The target is a YCII-related domain-containing protein from Sphingomonadales: MNTSNKRALRVAVHVPVAPATLAALLGGHRGALEDDPVMARMLAILRAPGALGDFGVYHGVAEIGLGWETFAPSPDANPTLGSAGQIEHSPTVTLVSWIPAEAPAEAIDGALAALMDAHPWEVPVIEVTETRLLVRG

The starting binder is a nanobody, numbered sequentially along its chain: QLQLVESGGGLVQPGGSLRLSCEASGFTFSRYAMYWYRQAPGKQRELVAFILKGGTAIYADSVKGRFTISRDNAKNTVYLQMNSLRPEDTAIYYCVTERKYRSGSITYWGKGTPVTVSS

Backbone model:
């Protein structure tokens, strides 16, 4: 068998975007990612020098998922979007990228802190999962 | 009351430099990320650079290597040093921060400071 495993952290960031951004992306206009004020910040972090999305000769590597987050704010909530007690649909882009497990701890922590700090919500959905990537070896 | 006041804009020739400042008040400055956005005539606002509460600076591709963002928490001020300016850098530059909520935020924009890069 000529494959090997490379340990990585899989980072999934659920990014709230403008409705016009999602509509443009669904229409095939991929440049709308860079035009969205919030998504632009996440992409700038991804594309900064560092371990996030670093595959050697390729940098800033990520996969993009399109969709919506749904939720019902409780009657006691003070939501910015929608009304308390009503079902909401928030346009969301899922940005998935990877950090090599051997990256320095400061680089890993720095990337995760940047994503958290730049995210517009107090309680963002950012998932970090240990994984392995099959590579040719 | 949260306030952001930009200064330092003006007219400059291509290749020149300007330093923008943004003085903040009405919140605990050191606990917030600070952003510079710009809006050219007829275009949407776009991200230029931002600096995290810990001091890490991040840049849009269009300004990397030419612009430097920094902050002085003792003076509640964020700076944008703009070097090697080009005509396409002409825009109104806005200082921005966000007050976050569980599932949303309020974005606070300064009044903006105009920058014109022209021969």

All structures and binding effects are computed rather than measured, and may be mistaken.

## Step 1: Ala33 and Lys100

Changing binder Ala33 to Tyr and Lys100 to Val leaves the predicted hold far looser than that of the starting design, our first reference. Ala33 only grazes target Asp117, whereas Lys100 hydrogen-bonds to the target backbone at Asp117 and His119 and lies along Pro120, Trp121 and Glu122. Valine cannot make those bonds, though either change could be responsible.

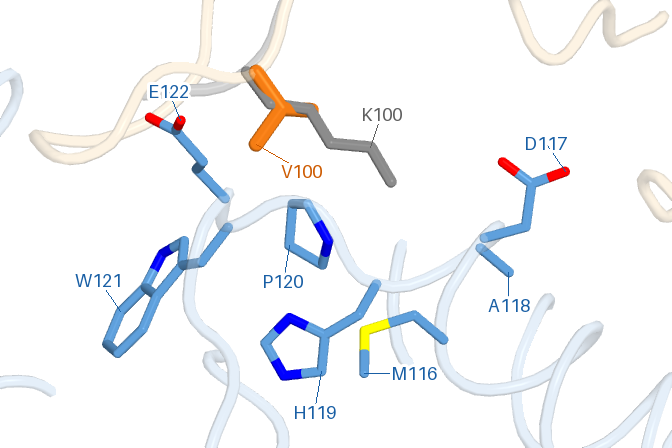
Lys100 to Val, overlaid on the reference pose near target Asp117 and His119, with the old side chain gray, the new orange and target residues blue. Only one of the repeated predictions is pictured each time, with dashes for its possible hydrogen bonds; a bond that most other predictions lack is treated as absent in the text.

## Step 2: Tyr101 and Gly104

With Tyr101 to Leu and Gly104 to Leu in CDR3, the modelled interaction suffers. Position 101 keeps its backbone hydrogen bond with target Glu122, and Leu104 reaches target Leu81, but binder Arg102 loses contact with target Val123. The pair may shift the loop.

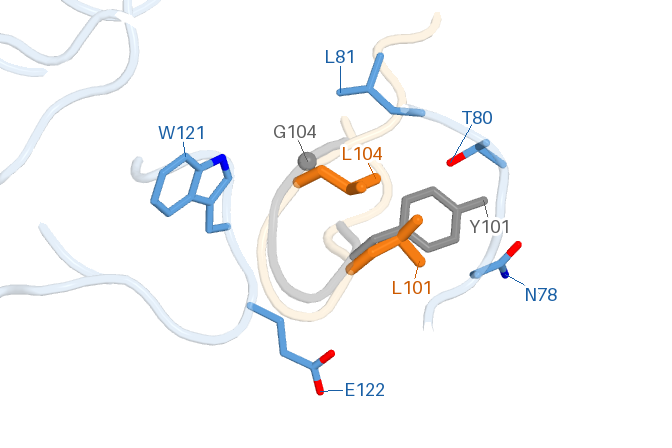
Tyr101 to Leu and Gly104 to Leu, near target Leu81 and Glu122.

## Step 3: Ser105

Ser105 to Lys signals a large loss of predicted affinity. The small CDR3 serine rests against target Pro120, and the lysine variant cannot be placed reliably. A long side chain probably lacks room here.

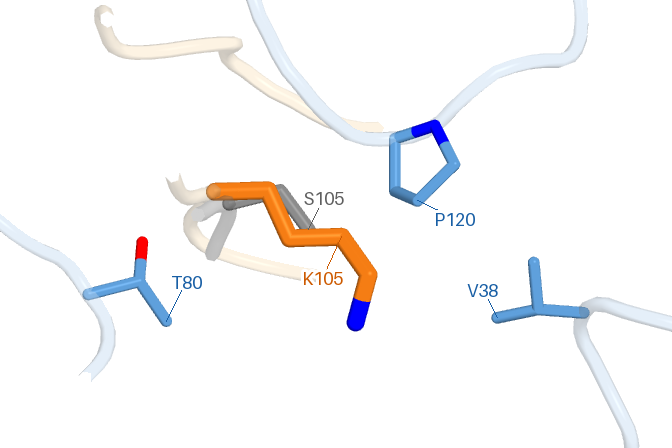
Ser105 to Lys, near target Thr80 and Pro120.

## Step 4: Leu52

On changing Leu52 to Tyr, computed binding drops sharply. This CDR2 leucine sits against Ala114 and Asp117 on a target helix. The variant has no dependable binding geometry, perhaps because the larger, rigid ring crowds that helix.

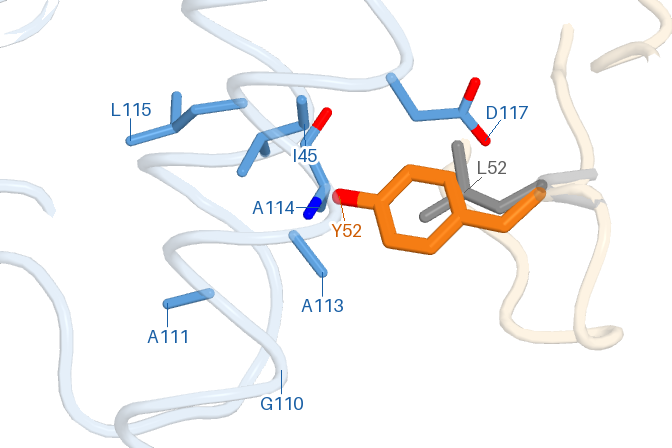
Leu52 to Tyr, overlaid on the reference pose near target Ala114 and Asp117.

## Step 5: Ile58

Following Ile58 to Phe, the binder is expected to bind more tightly. The CDR2 ring keeps isoleucine's contacts with target Ala44 and Ile45 and extends to Ala48 and Ala114, plausibly burying more of this nonpolar patch. Binder Lys53 also trades a backbone hydrogen bond to target Asp117 for a salt bridge. This variant becomes the reference.

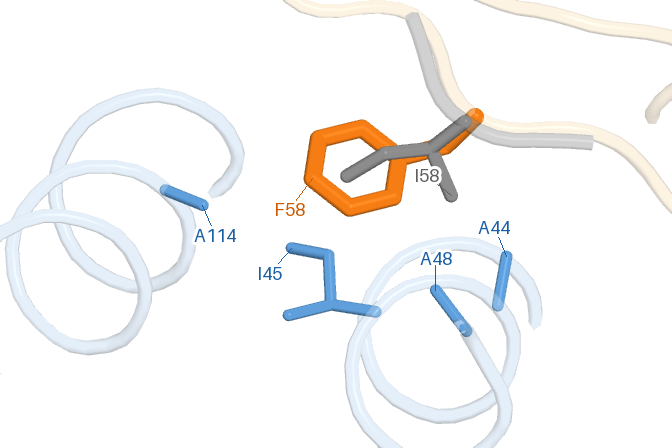
Ile58 to Phe, with target Ala44, Ile45, Ala48 and Ala114.

## Step 6: Leu52 and Ser105

Leu52 to Tyr with Ser105 to Arg makes a much weaker binder in the prediction. Bulkier residues replace those touching target Ala114, Asp117 and Pro120, and no clear complex emerges. This agrees with steps 3 and 4, although arginine's own effect is not isolated.

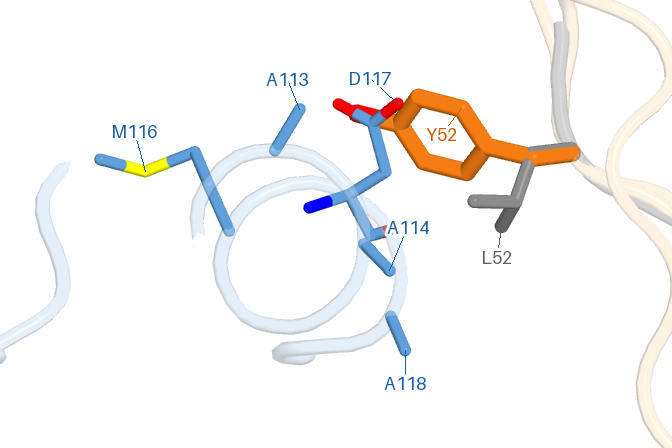
Leu52 to Tyr, overlaid on the reference pose near target Ala114, Asp117 and Ala118.

## Step 7: Lys100 and Ser105

Lys100 to Arg with Ser105 to Gln greatly loosens the modelled hold. In this reference, Lys100 hydrogen-bonds to the target backbone at Met116, Asp117 and His119. Arginine keeps the charge, but its broad, flat tip may fit poorly, or glutamine may crowd target Pro120.

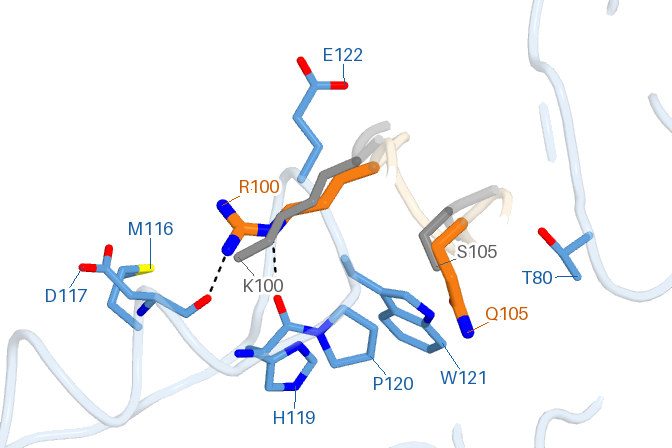
Lys100 to Arg and Ser105 to Gln, near target Asp117, His119 and Pro120.

## Step 8: Glu98 and Lys100

With Glu98 to Tyr and Lys100 to Trp, the predicted interaction suffers badly. Binder Glu98 forms a salt bridge with target Arg41, which neutral tyrosine cannot reproduce, and tryptophan lacks lysine's ammonium group for bonding to the target backbone. Either loss could matter.

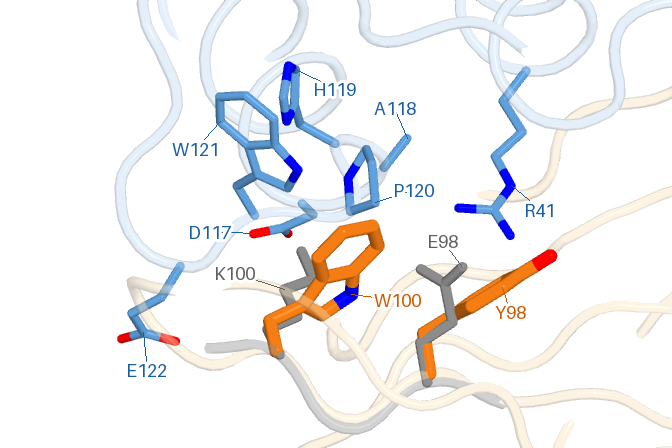
Glu98 to Tyr and Lys100 to Trp, overlaid on the reference pose near target Arg41 and Pro120.

## Step 9: Tyr35

Tyr35 to Trp points to a loss of computed affinity. Either CDR1 ring lies against target Arg41, so the local contacts do not explain the result. Elsewhere, binder Arg102 parts from target Val123, which may reflect a shift in how the binder sits.

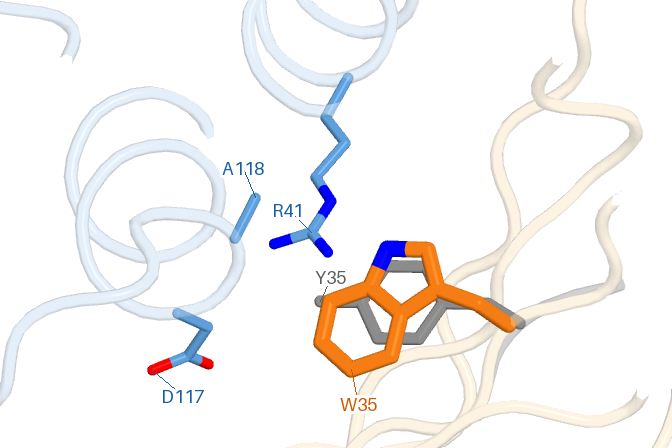
Tyr35 to Trp, beside target Arg41.

## Step 10: Arg102

On changing Arg102 to Pro, predicted binding goes up. Proline keeps the contact with target Val123, and their backbones now share a hydrogen bond. Its ring restricts the backbone and may hold CDR3 in a suitable shape. Binder Phe50 also gains contact with target Ala44. This variant, which retains Phe58, becomes the reference.

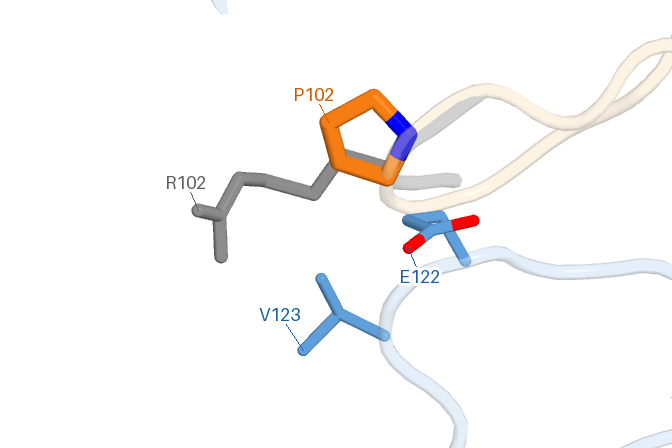
Arg102 to Pro, beside target Glu122 and Val123.

## Step 11: Phe50 and Ser103

Following Phe50 to Ile and Ser103 to Asp, the binder is expected to bind far less tightly. Phe50 in CDR2 nestles among target Arg41, Ala44, Ile45 and Ala118, while Ser103 in CDR3 touches target Trp121. The variant's placement is uncertain. Isoleucine may leave a gap, or aspartate may be repelled by nearby target glutamates.

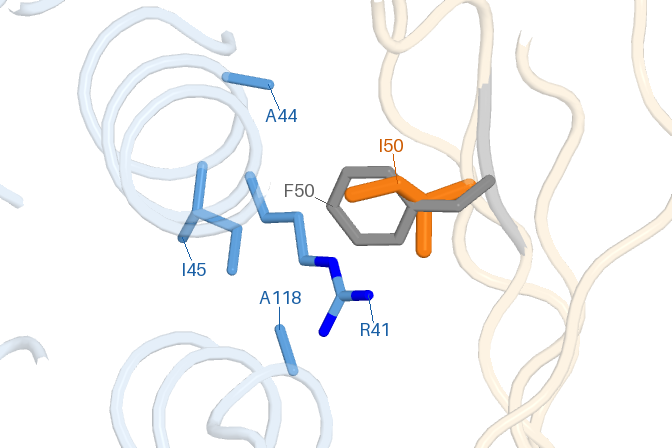
Phe50 to Ile, overlaid on the reference pose among target Arg41, Ala44, Ile45 and Ala118.

## Step 12: Lys100

Lys100 to Tyr leaves a much weaker binder by computation, with no well-defined complex. Here the lysine is replaced alone. Its compact, charged tip can donate hydrogen bonds to several target backbone carbonyls at once, a role that a tyrosine hydroxyl probably cannot fill.

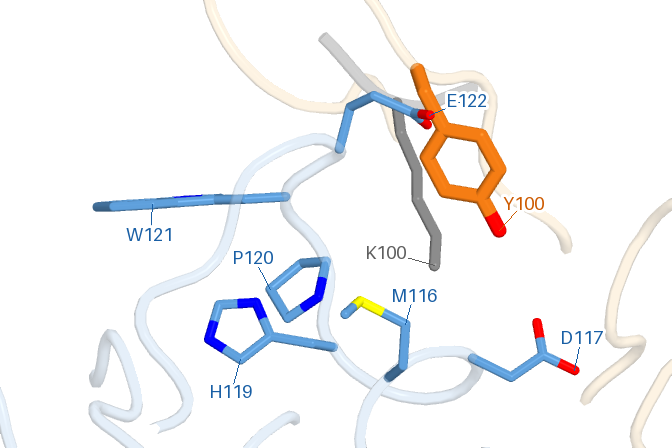
Lys100 to Tyr, overlaid on the reference pose near target Met116, Asp117 and His119.

## Step 13: Ser105

Ser105 to Phe leaves the predicted hold far looser. Serine fits against target Pro120, whereas the variant finds no convincing position. Charged, polar and aromatic replacements have all appeared in poorly ranked variants, which suggests that size is the shared problem.

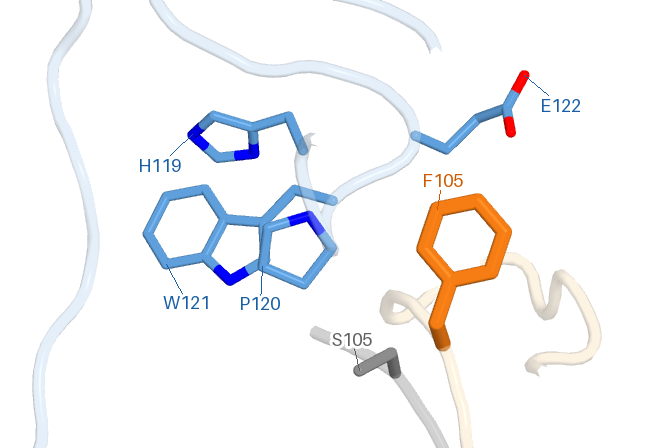
Ser105 to Phe, overlaid on the reference pose near target Pro120 and Trp121.

## Step 14: Leu52 and Tyr59

With Leu52 to Met and Tyr59 to Phe, the computed interaction suffers heavily. Flexible methionine may fit target Ala114 and Asp117 less snugly than branched leucine. Binder Tyr59 only brushes target Ala44, but its hydroxyl could support the nanobody's own structure, so the cause remains open.

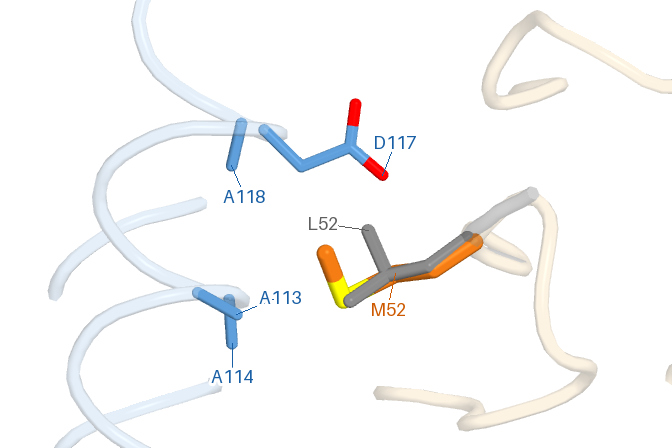
Leu52 to Met, overlaid on the reference pose near target Ala114 and Asp117.

## Step 15: Thr56 and Ser103

Thr56 to Ala with Ser103 to Arg signals a gain in predicted affinity. Binder Arg103 keeps the contact with target Trp121 and adds a salt bridge to Glu69 on a target strand. Position 56 has no consistent target contact before or after. The charge pairing is a plausible explanation, but neither change is tested alone. Both enter the reference.

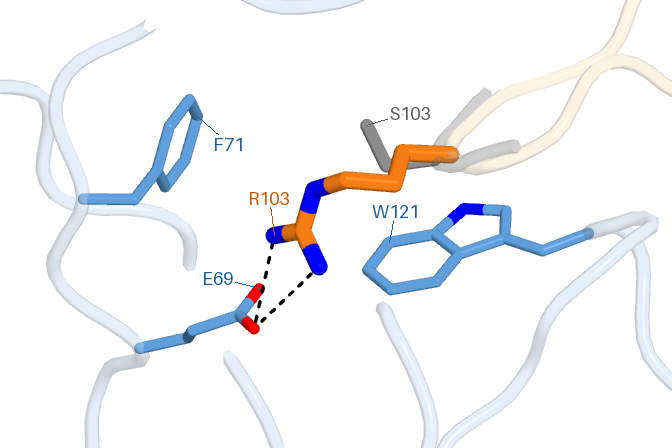
Ser103 to Arg, with target Glu69, Phe71 and Trp121.

## Step 16: Phe50

On changing Phe50 to Trp, modelled binding falls steeply. Tryptophan still touches target Arg41 and Ala44 but loses Ile45 and Ala118. The binder's framework Tyr37 also loses its hydrogen bonds to target Pro37 and Arg41, and its packing against that proline. The larger ring appears to wedge the surfaces apart.

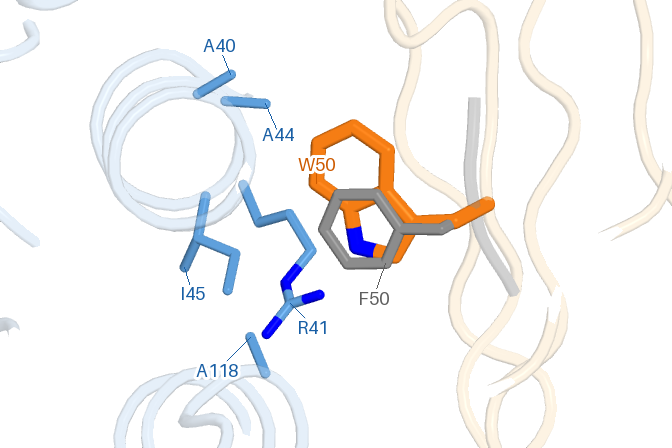
Phe50 to Trp, among target Arg41, Ala44, Ile45 and Ala118.

## The resulting design

The best design is the reference from step 15, carrying Thr56 to Ala, Ile58 to Phe, Arg102 to Pro and Ser103 to Arg. It is predicted to bind far better than the start, with a confidently modelled interface.

Its sequence is: QLQLVESGGGLVQPGGSLRLSCEASGFTFSRYAMYWYRQAPGKQRELVAFILKGGAAFYADSVKGRFTISRDNAKNTVYLQMNSLRPEDTAIYYCVTERKYPRGSITYWGKGTPVTVSS

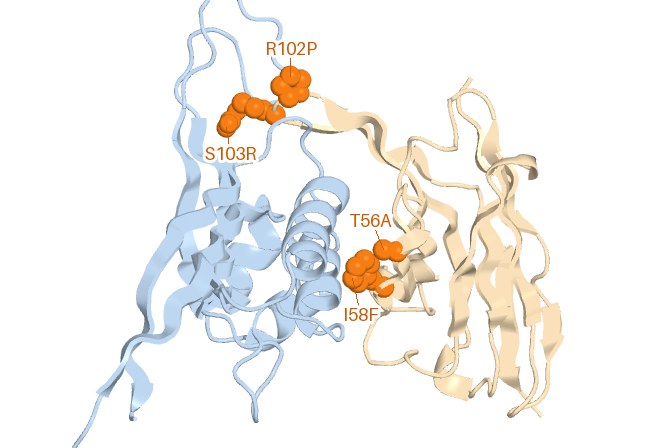
The final complex, with the target pale blue, the binder pale orange and side chains that differ from the start as orange spheres.

## What the target asks of a binder

Against the target's helices, the predictions favor closely fitted hydrophobic side chains in CDR2: Phe50, Leu52 and Phe58. Around target Arg41, they favor a negative charge at binder Glu98 and hydrogen-bonding rings at Tyr35 and Tyr37, with Leu47 packed alongside.

Along the target loop from His119 to Val123, they favor a CDR3 with Lys100 bonding to the target backbone, main-chain hydrogen bonds from Tyr101 and Pro102, and a small Ser105. Binder Arg103, tested only together with Ala56, supplies a positive partner for target Glu69.

The predictions argue against replacing binder Lys100, enlarging Ser105, placing tyrosine at 52 or placing tryptophan at 35 or 50. Extra bulk seems useful where it reaches more target surface while preserving the surrounding packing, as at binder position 58.